Substitutions in a nanobody against an Acidobacteriaceae outer membrane protein

The surface covered by this nanobody consisted of several beta strands and their adjoining loops, on an outer membrane beta-barrel domain-containing protein from Acidobacteriaceae. The strands mixed small and hydrophobic residues with charged ones, mostly positive, while the loops were rich in proline. All structures and binding outcomes described here were computed, and none was measured in an experiment.

Target sequence: MNLRSSFFLPLVLALTCATLQAQARLAIYGTVGGESVAHQSWTTAGTLGAYVGVSGAGPISLAIDGRADLSSNIKSGLFGPRLAIHPPVFPIKPYIELLIGGSGVKNGSTSFAARYVLGADTTILPRVDWRILDFSDGLNDIAGSHPKTLSTGLVLRF

Starting nanobody: QVQLVESGGGSVQAGGSLRLSCAASGRTFSIKFMAWFRQAPGKERENVAVIDWPDGKAYYAESVKGRFTISRDNAKNTVYLQMNSLKPEDTAVYYCAAIESYFSQPANPLDYDYWGQGTQVTVSS

In silico complex, binder last:
Amino acid sequence: MNLRSSFFLPLVLALTCATLQAQARLAIYGTVGGESVAHQSWTTAGTLGAYVGVSGAGPISLAIDGRADLSSNIKSGLFGPRLAIHPPVFPIKPYIELLIGGSGVKNGSTSFAARYVLGADTTILPRVDWRILDFSDGLNDIAGSHPKTLSTGLVLRF
Amino acid sequence: QVQLVESGGGSVQAGGSLRLSCAASGRTFSIKFMAWFRQAPGKERENVAVIDWPDGKAYYAESVKGRFTISRDNAKNTVYLQMNSLKPEDTAVYYCAAIESYFSQPANPLDYDYWGQGTQVTVSS
């Protein structure tokens, strides 16, 4: 075995371990709440999504999140990094996300969307979290507006 | 997958010391946190101390900080709770628990995957 081939095996093993960890660290969530578009009154909106764990160090976890926002006016599909804090002595798990993807008005074209998310979860049953609050806001205009959402719901962890 | 067995409980006079042990067996490489909880009669189970299993970093509830020390022995797959300056208020059943998930909340007993059977600690005045 030459010296270069002995480095390839550890690299392959590391990549396979990372992908297996990601598959074993899945959460699925659904939330309901409101959406505000173009400084107007809030309307009902729903969100479905999932996140998969990538890494963790102490009370901090990193994941990739994907979500679909569903309202009567706007549809979106977004994904990006999620950073969460799991304080060892407090029951609240705050998180932030930066998400990119596509968004558009109903029956309209889809354009690039970037959003940030602030939220908090708490465990209420084994492998079930209450998503107490999930707030998101646009980092760019979609159809001349900065859509905002505020929602609550449940997370199932596997 | 993971089994936890506590030992070291008993009776002691106030101001005394006890050392609890929790031996882990099975798929211990998957553990992220281990912790001690306690439950006094008529009260909810509460977190006492948490240890980050890979790094050995320790975290404590305010009520025991400075008196209790959580530690680990990787060679024996065992976590310890050294309890000093014991008070009658420390009387409880002490439970060892473990978490496998990055997404779990270590302070919340509902989020622990594995539990031991508990060991009684009684502190008399």
């Amino acid at each position: 075995m030459n010296l270069r081939s002995s480095f390839f095996l550890p690299l392959v093993l590391a990549l396979t371990c990372a992908t297996l960890q990601a598959q074993a660290r899945l959460a699925i969530y659904g939330t309901v709440g409101g959406e505000s578009v173009a400084h107007q009154s809030w309307t009902t909106a729903g969100t479905l999504g999932a996140y998969v764990g990538v890494s963790g160090a102490g009370p901090i976890s990193l994941a990739i999140d994907g979500r679909a926002d569903l309202s009567s006016n706007i549809k979106s599909g977004l994904f990006g990094p999620r950073l969460a804090i799991h304080p060892p002595v407090f029951p609240i798990k705050p998180y932030i996300e930066l998400l990119i993807g596509g968004s558009g008005v109903k029956n309209g074209s889809t354009s690039f969307a970037a959003r940030y998310v602030l939220g908090a979860d708490t465990t209420i049953l084994p492998r079930v979290d209450w998503r107490i609050l999930d707030f998101s806001d646009g980092l760019n205009d979609i159809a001349g507006s900065h859509p905002k959402t505020l929602s609550t719901g449940l997370v199932l962890r596997f | 997958q993971v089994q936890l067995v506590e030992s070291g409980g008993g009776s002691v006079q106030a101001g005394g010391s006890l050392r609890l042990s929790c031996a882990a067996s099975g798929r211990t490489f998957s553990i992220k946190f281990m912790a001690w909880f306690r439950q006094a009669p008529g009260k909810e189970r509460e977190n006492v101390a948490v240890i980050d299993w890979p790094d050995g970093k320790a975290y404590y509830a305010e009520s025991v900080k400075g008196r209790f020390t959580i530690s680990r022995d990787n060679a024996k797959n065992t976590v310890y709770l050294q309890m000093n300056s014991l008070k009658p208020e420390d009387t409880a059943v002490y439970y060892c628990a473990a978490i496998e998930s990055y997404f779990s909340q270590p302070a919340n007993p509902l989020d622990y995957d594995y539990w031991g059977q508990g060991t009684q600690v009684t502190v008399s005045s």

Residues are numbered sequentially along each chain, without an antibody numbering scheme. Each variant was compared with its parent, the best design up to that point.

1. F103E, in CDR3, ranked about level with the parent and was not kept. Phe103 had rested against target Arg25, Tyr51, Gly53, His86 and Arg157. Glutamate retained only the packing on Tyr51, but added a hydrogen bond to target Ser61 and a salt bridge to Arg82. These polar gains may have offset the loss of the ring.

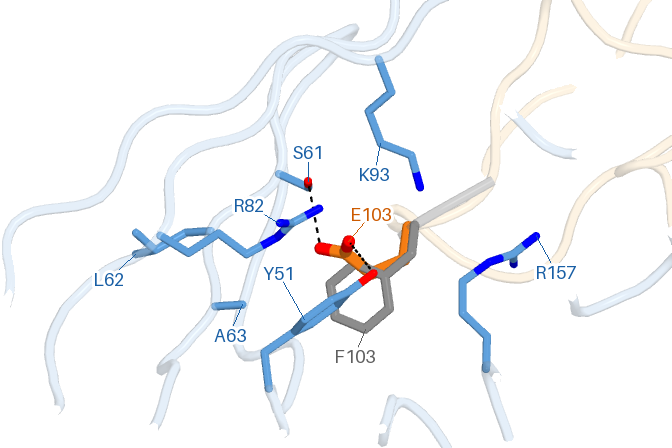
F103E is shown with the old side chain in gray, the new one in orange and target residues, including Tyr51, Ser61 and Arg82, in blue. Each close-up shows one of several predicted models, with close polar atoms joined by dashes; only those that persist from model to model count as bonds in the text.

2. Y59N, in CDR2, gave a poorer predicted binder. Binder Tyr59 had lain against target Pro88, a common pairing of aromatic and proline rings. The variant could not be placed reliably, so it is only an inference that asparagine was too small and polar to replace it.

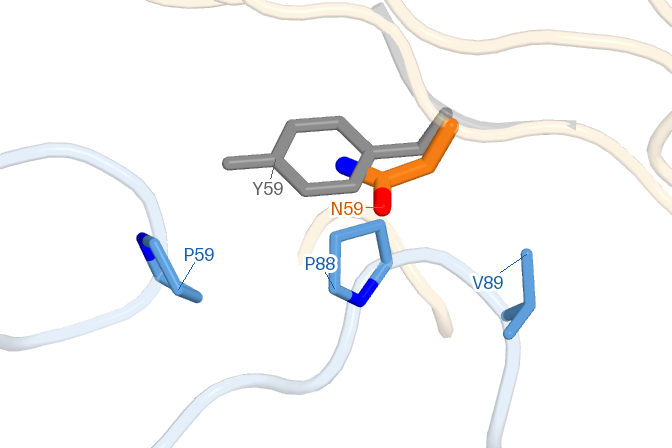
Y59N is laid onto the parent's pose, near target Pro59, Pro88 and Val89.

3. D113W, in CDR3, ranked worse. Binder Asp113 had formed a salt bridge with target Arg127, which an uncharged tryptophan cannot do. That loss is a plausible cause, although there was no dependable structure of the variant to check.

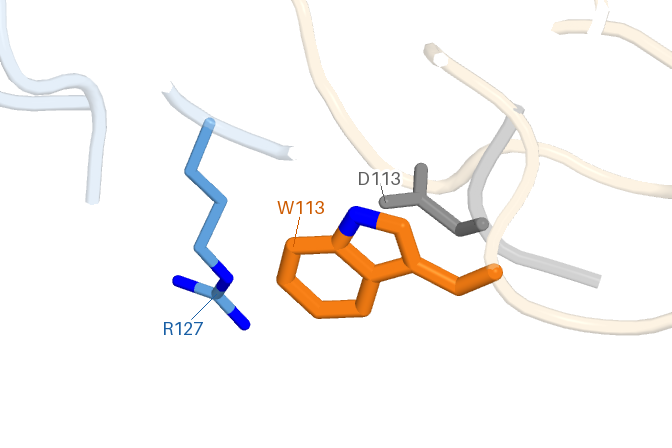
D113W is shown with target Arg127.

4. With F103W, the nanobody was a poorer predicted binder. Phe103 had fitted among target Arg25, Tyr51, Gly53 and their neighbours, with its backbone hydrogen-bonded to His86 and Lys93. The larger indole may not have suited that space, but its position remained uncertain.

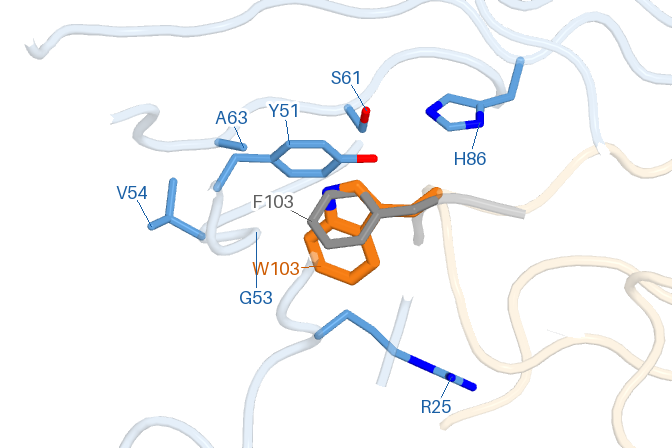
F103W is shown among target Arg25, Tyr51, Gly53 and His86.

5. Y59M/S101A ranked worse than the parent. It removed the CDR2 ring that met target Pro88, along with a CDR3 hydroxyl from a serine that only grazed target Arg25 and Arg157. The result echoed Y59N, but no reliable complex emerged and the effects of the two substitutions could not be separated.

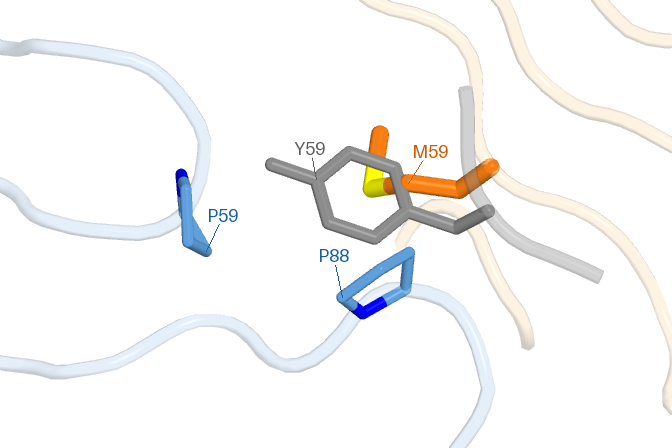
Y59M is shown near target Pro59 and Pro88.

6. P106E/L110A, both in CDR3, produced a far poorer predicted binder. Binder Pro106 had sat against target His86 and Pro88, and binder Leu110 against target Ile124. The pair removed nonpolar surface and may also have loosened the loop, since proline restricts the backbone. How the variant would sit on the target was unresolved.

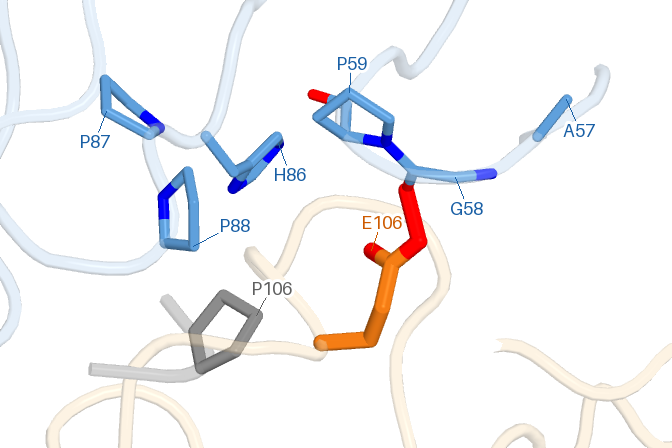
P106E is shown near target His86, Pro87 and Pro88.

7. F33W, in CDR1, ranked better and became the parent. Phe33 had packed only against target Gly58, whereas tryptophan also reached Pro59 and Pro88. A broad, flat ring probably suited this glycine and proline surface. Elsewhere, binder Ser101 gained a hydrogen bond to the target Ala24 backbone, binder Gln105 gained one to target Thr123, and binder Leu110 shifted from target Ile124 to Leu125.

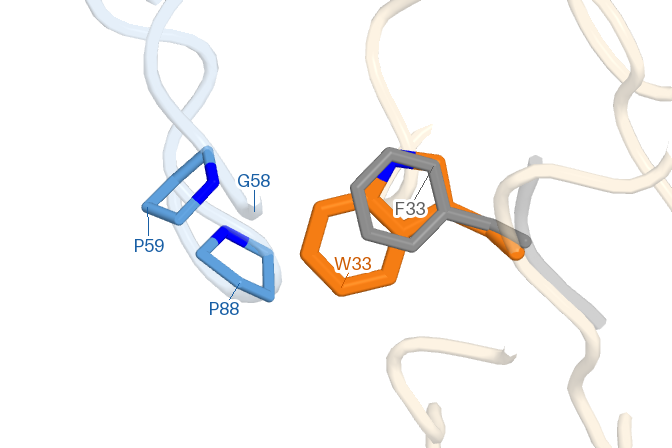
F33W is shown with target Gly58, Pro59 and Pro88.

8. Q105S, in CDR3, made a better predicted binder and was carried forward alongside F33W. Glutamine had hydrogen-bonded to target Pro91 and Thr123 and packed against Pro91 and Lys93, while serine kept only the Lys93 contact. Binder Asp111 gained a salt bridge to target Lys93, and binder Phe103 traded target Ala63 for Arg157, although binder Val50 and Ser101 lost contacts. The smaller side chain may have let neighbouring charges pair more easily.

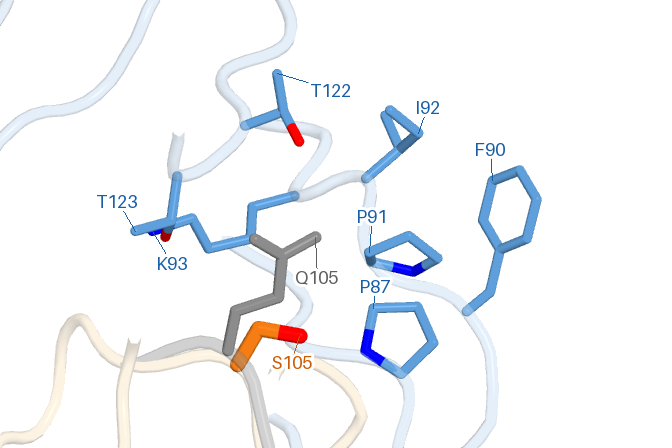
Q105S is shown near target Pro91, Lys93 and Thr123.

9. D111P, in CDR3, ranked far worse. Aspartate had formed salt bridges with target Lys93 and Arg157 and a hydrogen bond with Thr123, despite lying near the like charge of target Asp129. Proline only brushed the surface, and binder Ser104 lost its backbone hydrogen bond to target His86. Both the missing charge and a constrained backbone probably contributed.

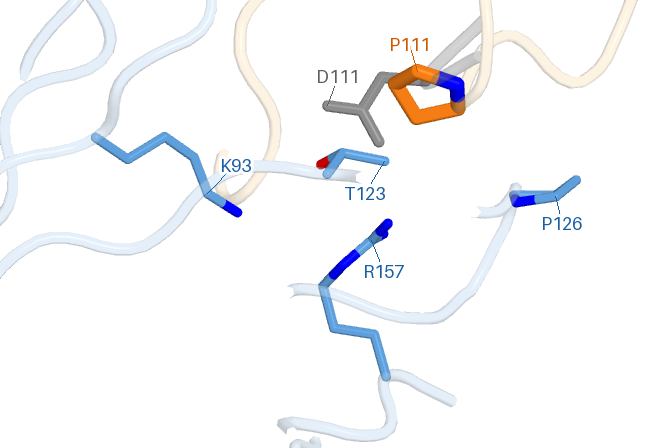
D111P is shown with target Lys93, Thr123, Pro126 and Arg157.

10. The Y59W/F103V variant was a poorer predicted binder. Tryptophan preserved the contact with target Pro88, but valine merely skimmed the site where Phe103 had met target Arg25, Leu26, Tyr51, Gly53 and Arg157. New hydrogen bonds from binder Tyr102 to the target backbone at Gly53, Val54 and Ser55 did not compensate. An underfilled site was a likely cause, though neither substitution was tested alone.

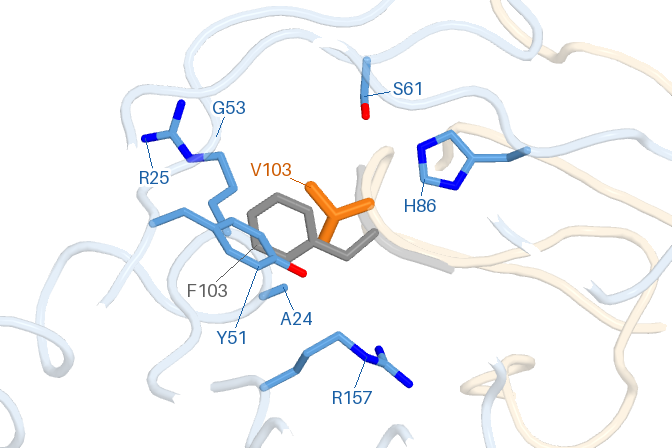
F103V is shown among target Arg25, Tyr51, Gly53 and Arg157.

11. Y102T, in CDR3, left the ranking essentially unchanged, and the parent stayed. Tyrosine had hydrogen-bonded to target Arg25 and lain along the strand from Gly53 to Gly56. Threonine kept just the backbone hydrogen bond to target His86. The contacts did not explain why losing so much packing cost so little.

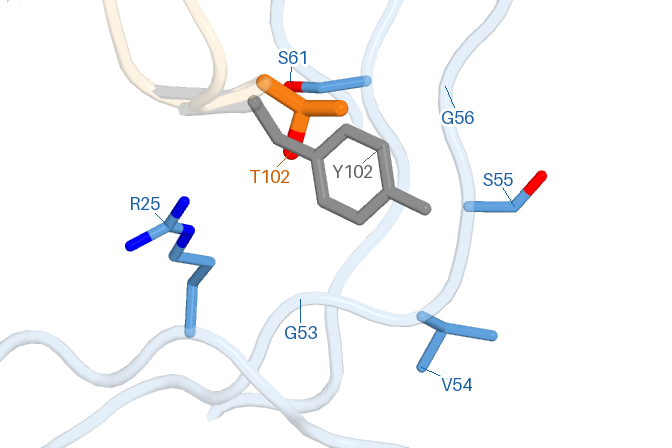
Y102T is shown with target Arg25 and the stretch from Gly53 to Gly56.

12. A107R, in CDR3, ranked worse. Alanine had nestled against target Val89 and Phe90, and arginine kept those contacts while adding Pro88. The cost of placing a long, charged side chain on a hydrophobic loop may have outweighed the extra packing.

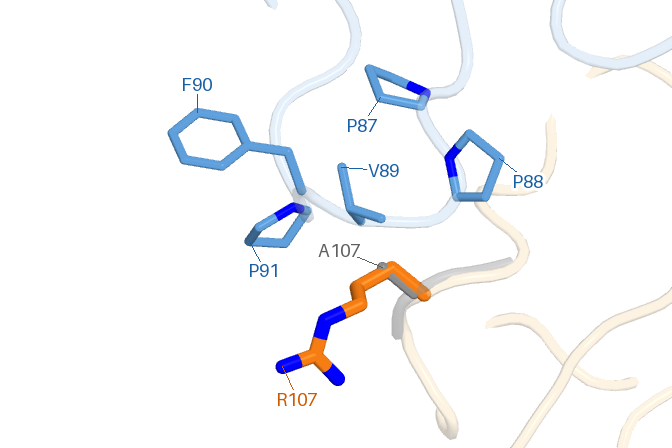
A107R is shown beside target Pro88, Val89 and Phe90.

13. K32Y/P54Y yielded a better predicted binder, and both substitutions joined the parent. In CDR1, Lys32 had made no lasting contact, whereas Tyr32 lay against target Gly56 and Gly58 and hydrogen-bonded to the backbone of Ala57 and Gly58. Binder position 54, in CDR2, had no stable partner before or after. Binder Glu100 gained a backbone hydrogen bond to target Arg25, and binder Tyr102 bonded to the target backbone at Val54 and Ser55. Glycines leave the main chain accessible to a ring and hydroxyl, which suggested a role for Tyr32, but its share was not isolated.

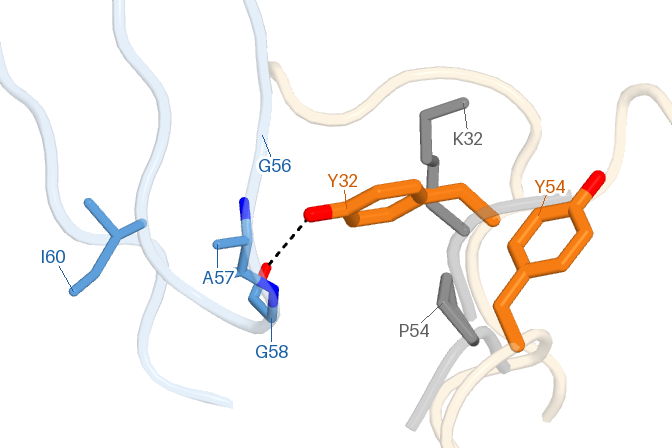
K32Y/P54Y is shown with target Gly56, Ala57, Gly58 and Ile60.

14. W33T/Y59F ranked far worse. Threonine lost the hold that Trp33 had on target Gly58 and Pro59, and binder Glu100 lost its backbone bond to target Arg25. Binder Phe59 still rested on target Pro88. Losing the indole was a likely cause given the earlier F33W result, although an effect of Y59F could not be excluded.

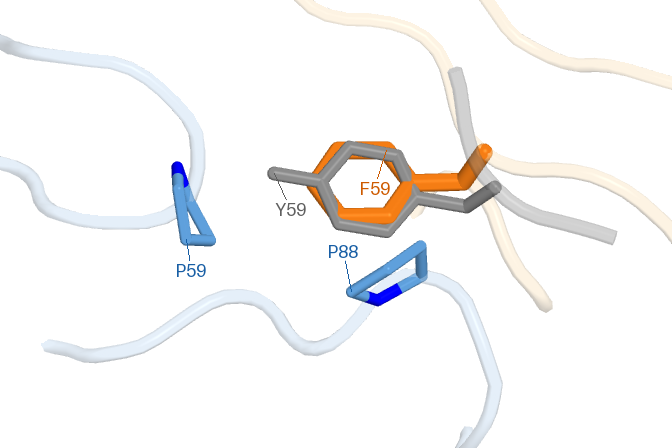
Y59F is shown near target Pro59 and Pro88.

15. E100D/Y102L was a comparable predicted binder and was not adopted. Binder Asp100 formed a salt bridge with target Arg127 in place of the backbone bond to Arg25. Leucine retained packing on target Gly53, Ser55 and Ser61 but none of the hydrogen bonds of Tyr102. Binder Phe103 regained target Arg157, while binder Tyr32 lost its hydrogen bonds and its contact with target Gly56. Gains and losses apparently balanced.

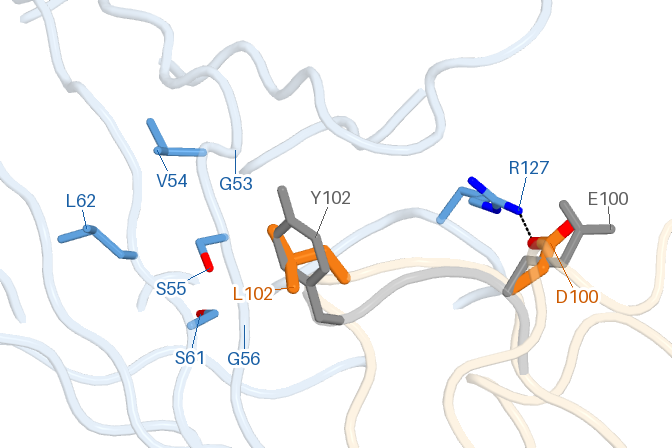
E100D/Y102L is shown with target Gly53, Ser55, Ser61 and Arg127.

16. F103K made the nanobody a far poorer predicted binder. Lysine kept the backbone bonds to target His86 and Lys93, packed against Arg25 and Tyr51, and added a hydrogen bond to the Arg25 backbone. However, packing on target Leu26, Gly53 and Ala63 disappeared, as did the bond from binder Glu100 to target Arg25. Since glutamate had been tolerated in an earlier parent, repulsion from the target's nearby arginines was a reasonable explanation.

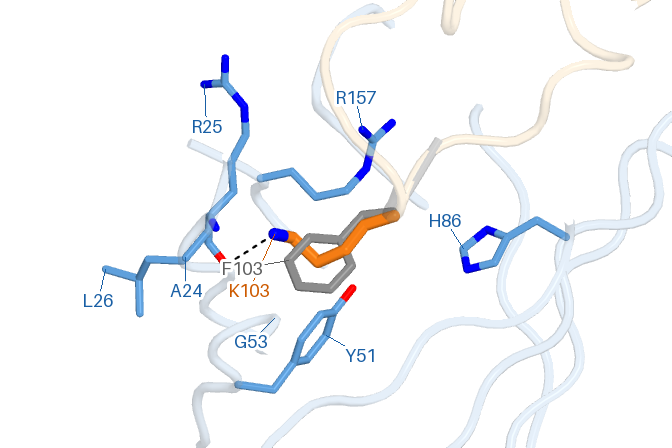
F103K is shown among target Arg25, Leu26, Tyr51 and Arg157.

The best design overall was variant 13, carrying K32Y/F33W/P54Y/Q105S. It ranked far better than the starting nanobody, and its interface was predicted with confidence.

Final nanobody: QVQLVESGGGSVQAGGSLRLSCAASGRTFSIYWMAWFRQAPGKERENVAVIDWYDGKAYYAESVKGRFTISRDNAKNTVYLQMNSLKPEDTAVYYCAAIESYFSSPANPLDYDYWGQGTQVTVSS

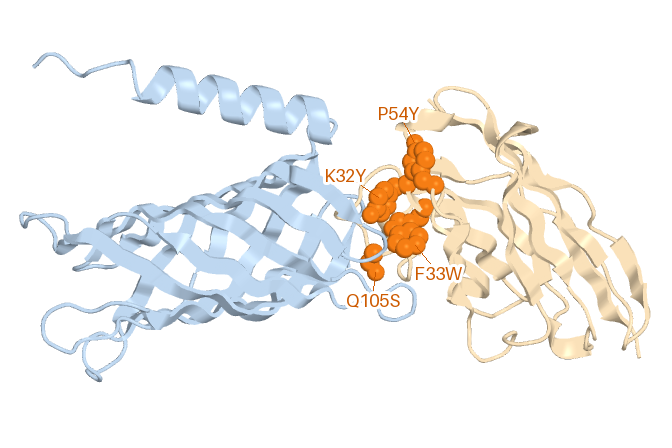
The final complex is shown with the target in pale blue, the binder in pale orange and the side chains that differ from the start as orange spheres.

Against this target, the predictions favored aromatic side chains over the glycine and proline surfaces: tryptophan at binder position 33, tyrosine at 32 (tested only together with Tyr54), and a retained ring at 59 facing target Pro88. In CDR3, they favored phenylalanine at 103, with glutamate tolerated, a small serine at 105, and alanine at 107 against the hydrophobic loop. Aspartates at binder positions 111 and 113 suited the target's positive charges, and binder Pro106 and Leu110 were best retained, judging by their joint replacement. Binder position 102 was more forgiving, accepting threonine, or leucine alongside E100D. The predictions argued against positive charge at binder positions 103 and 107, tryptophan at 103, small polar residues at 59 and probably 33, and above all among the aspartate replacements, proline at 111.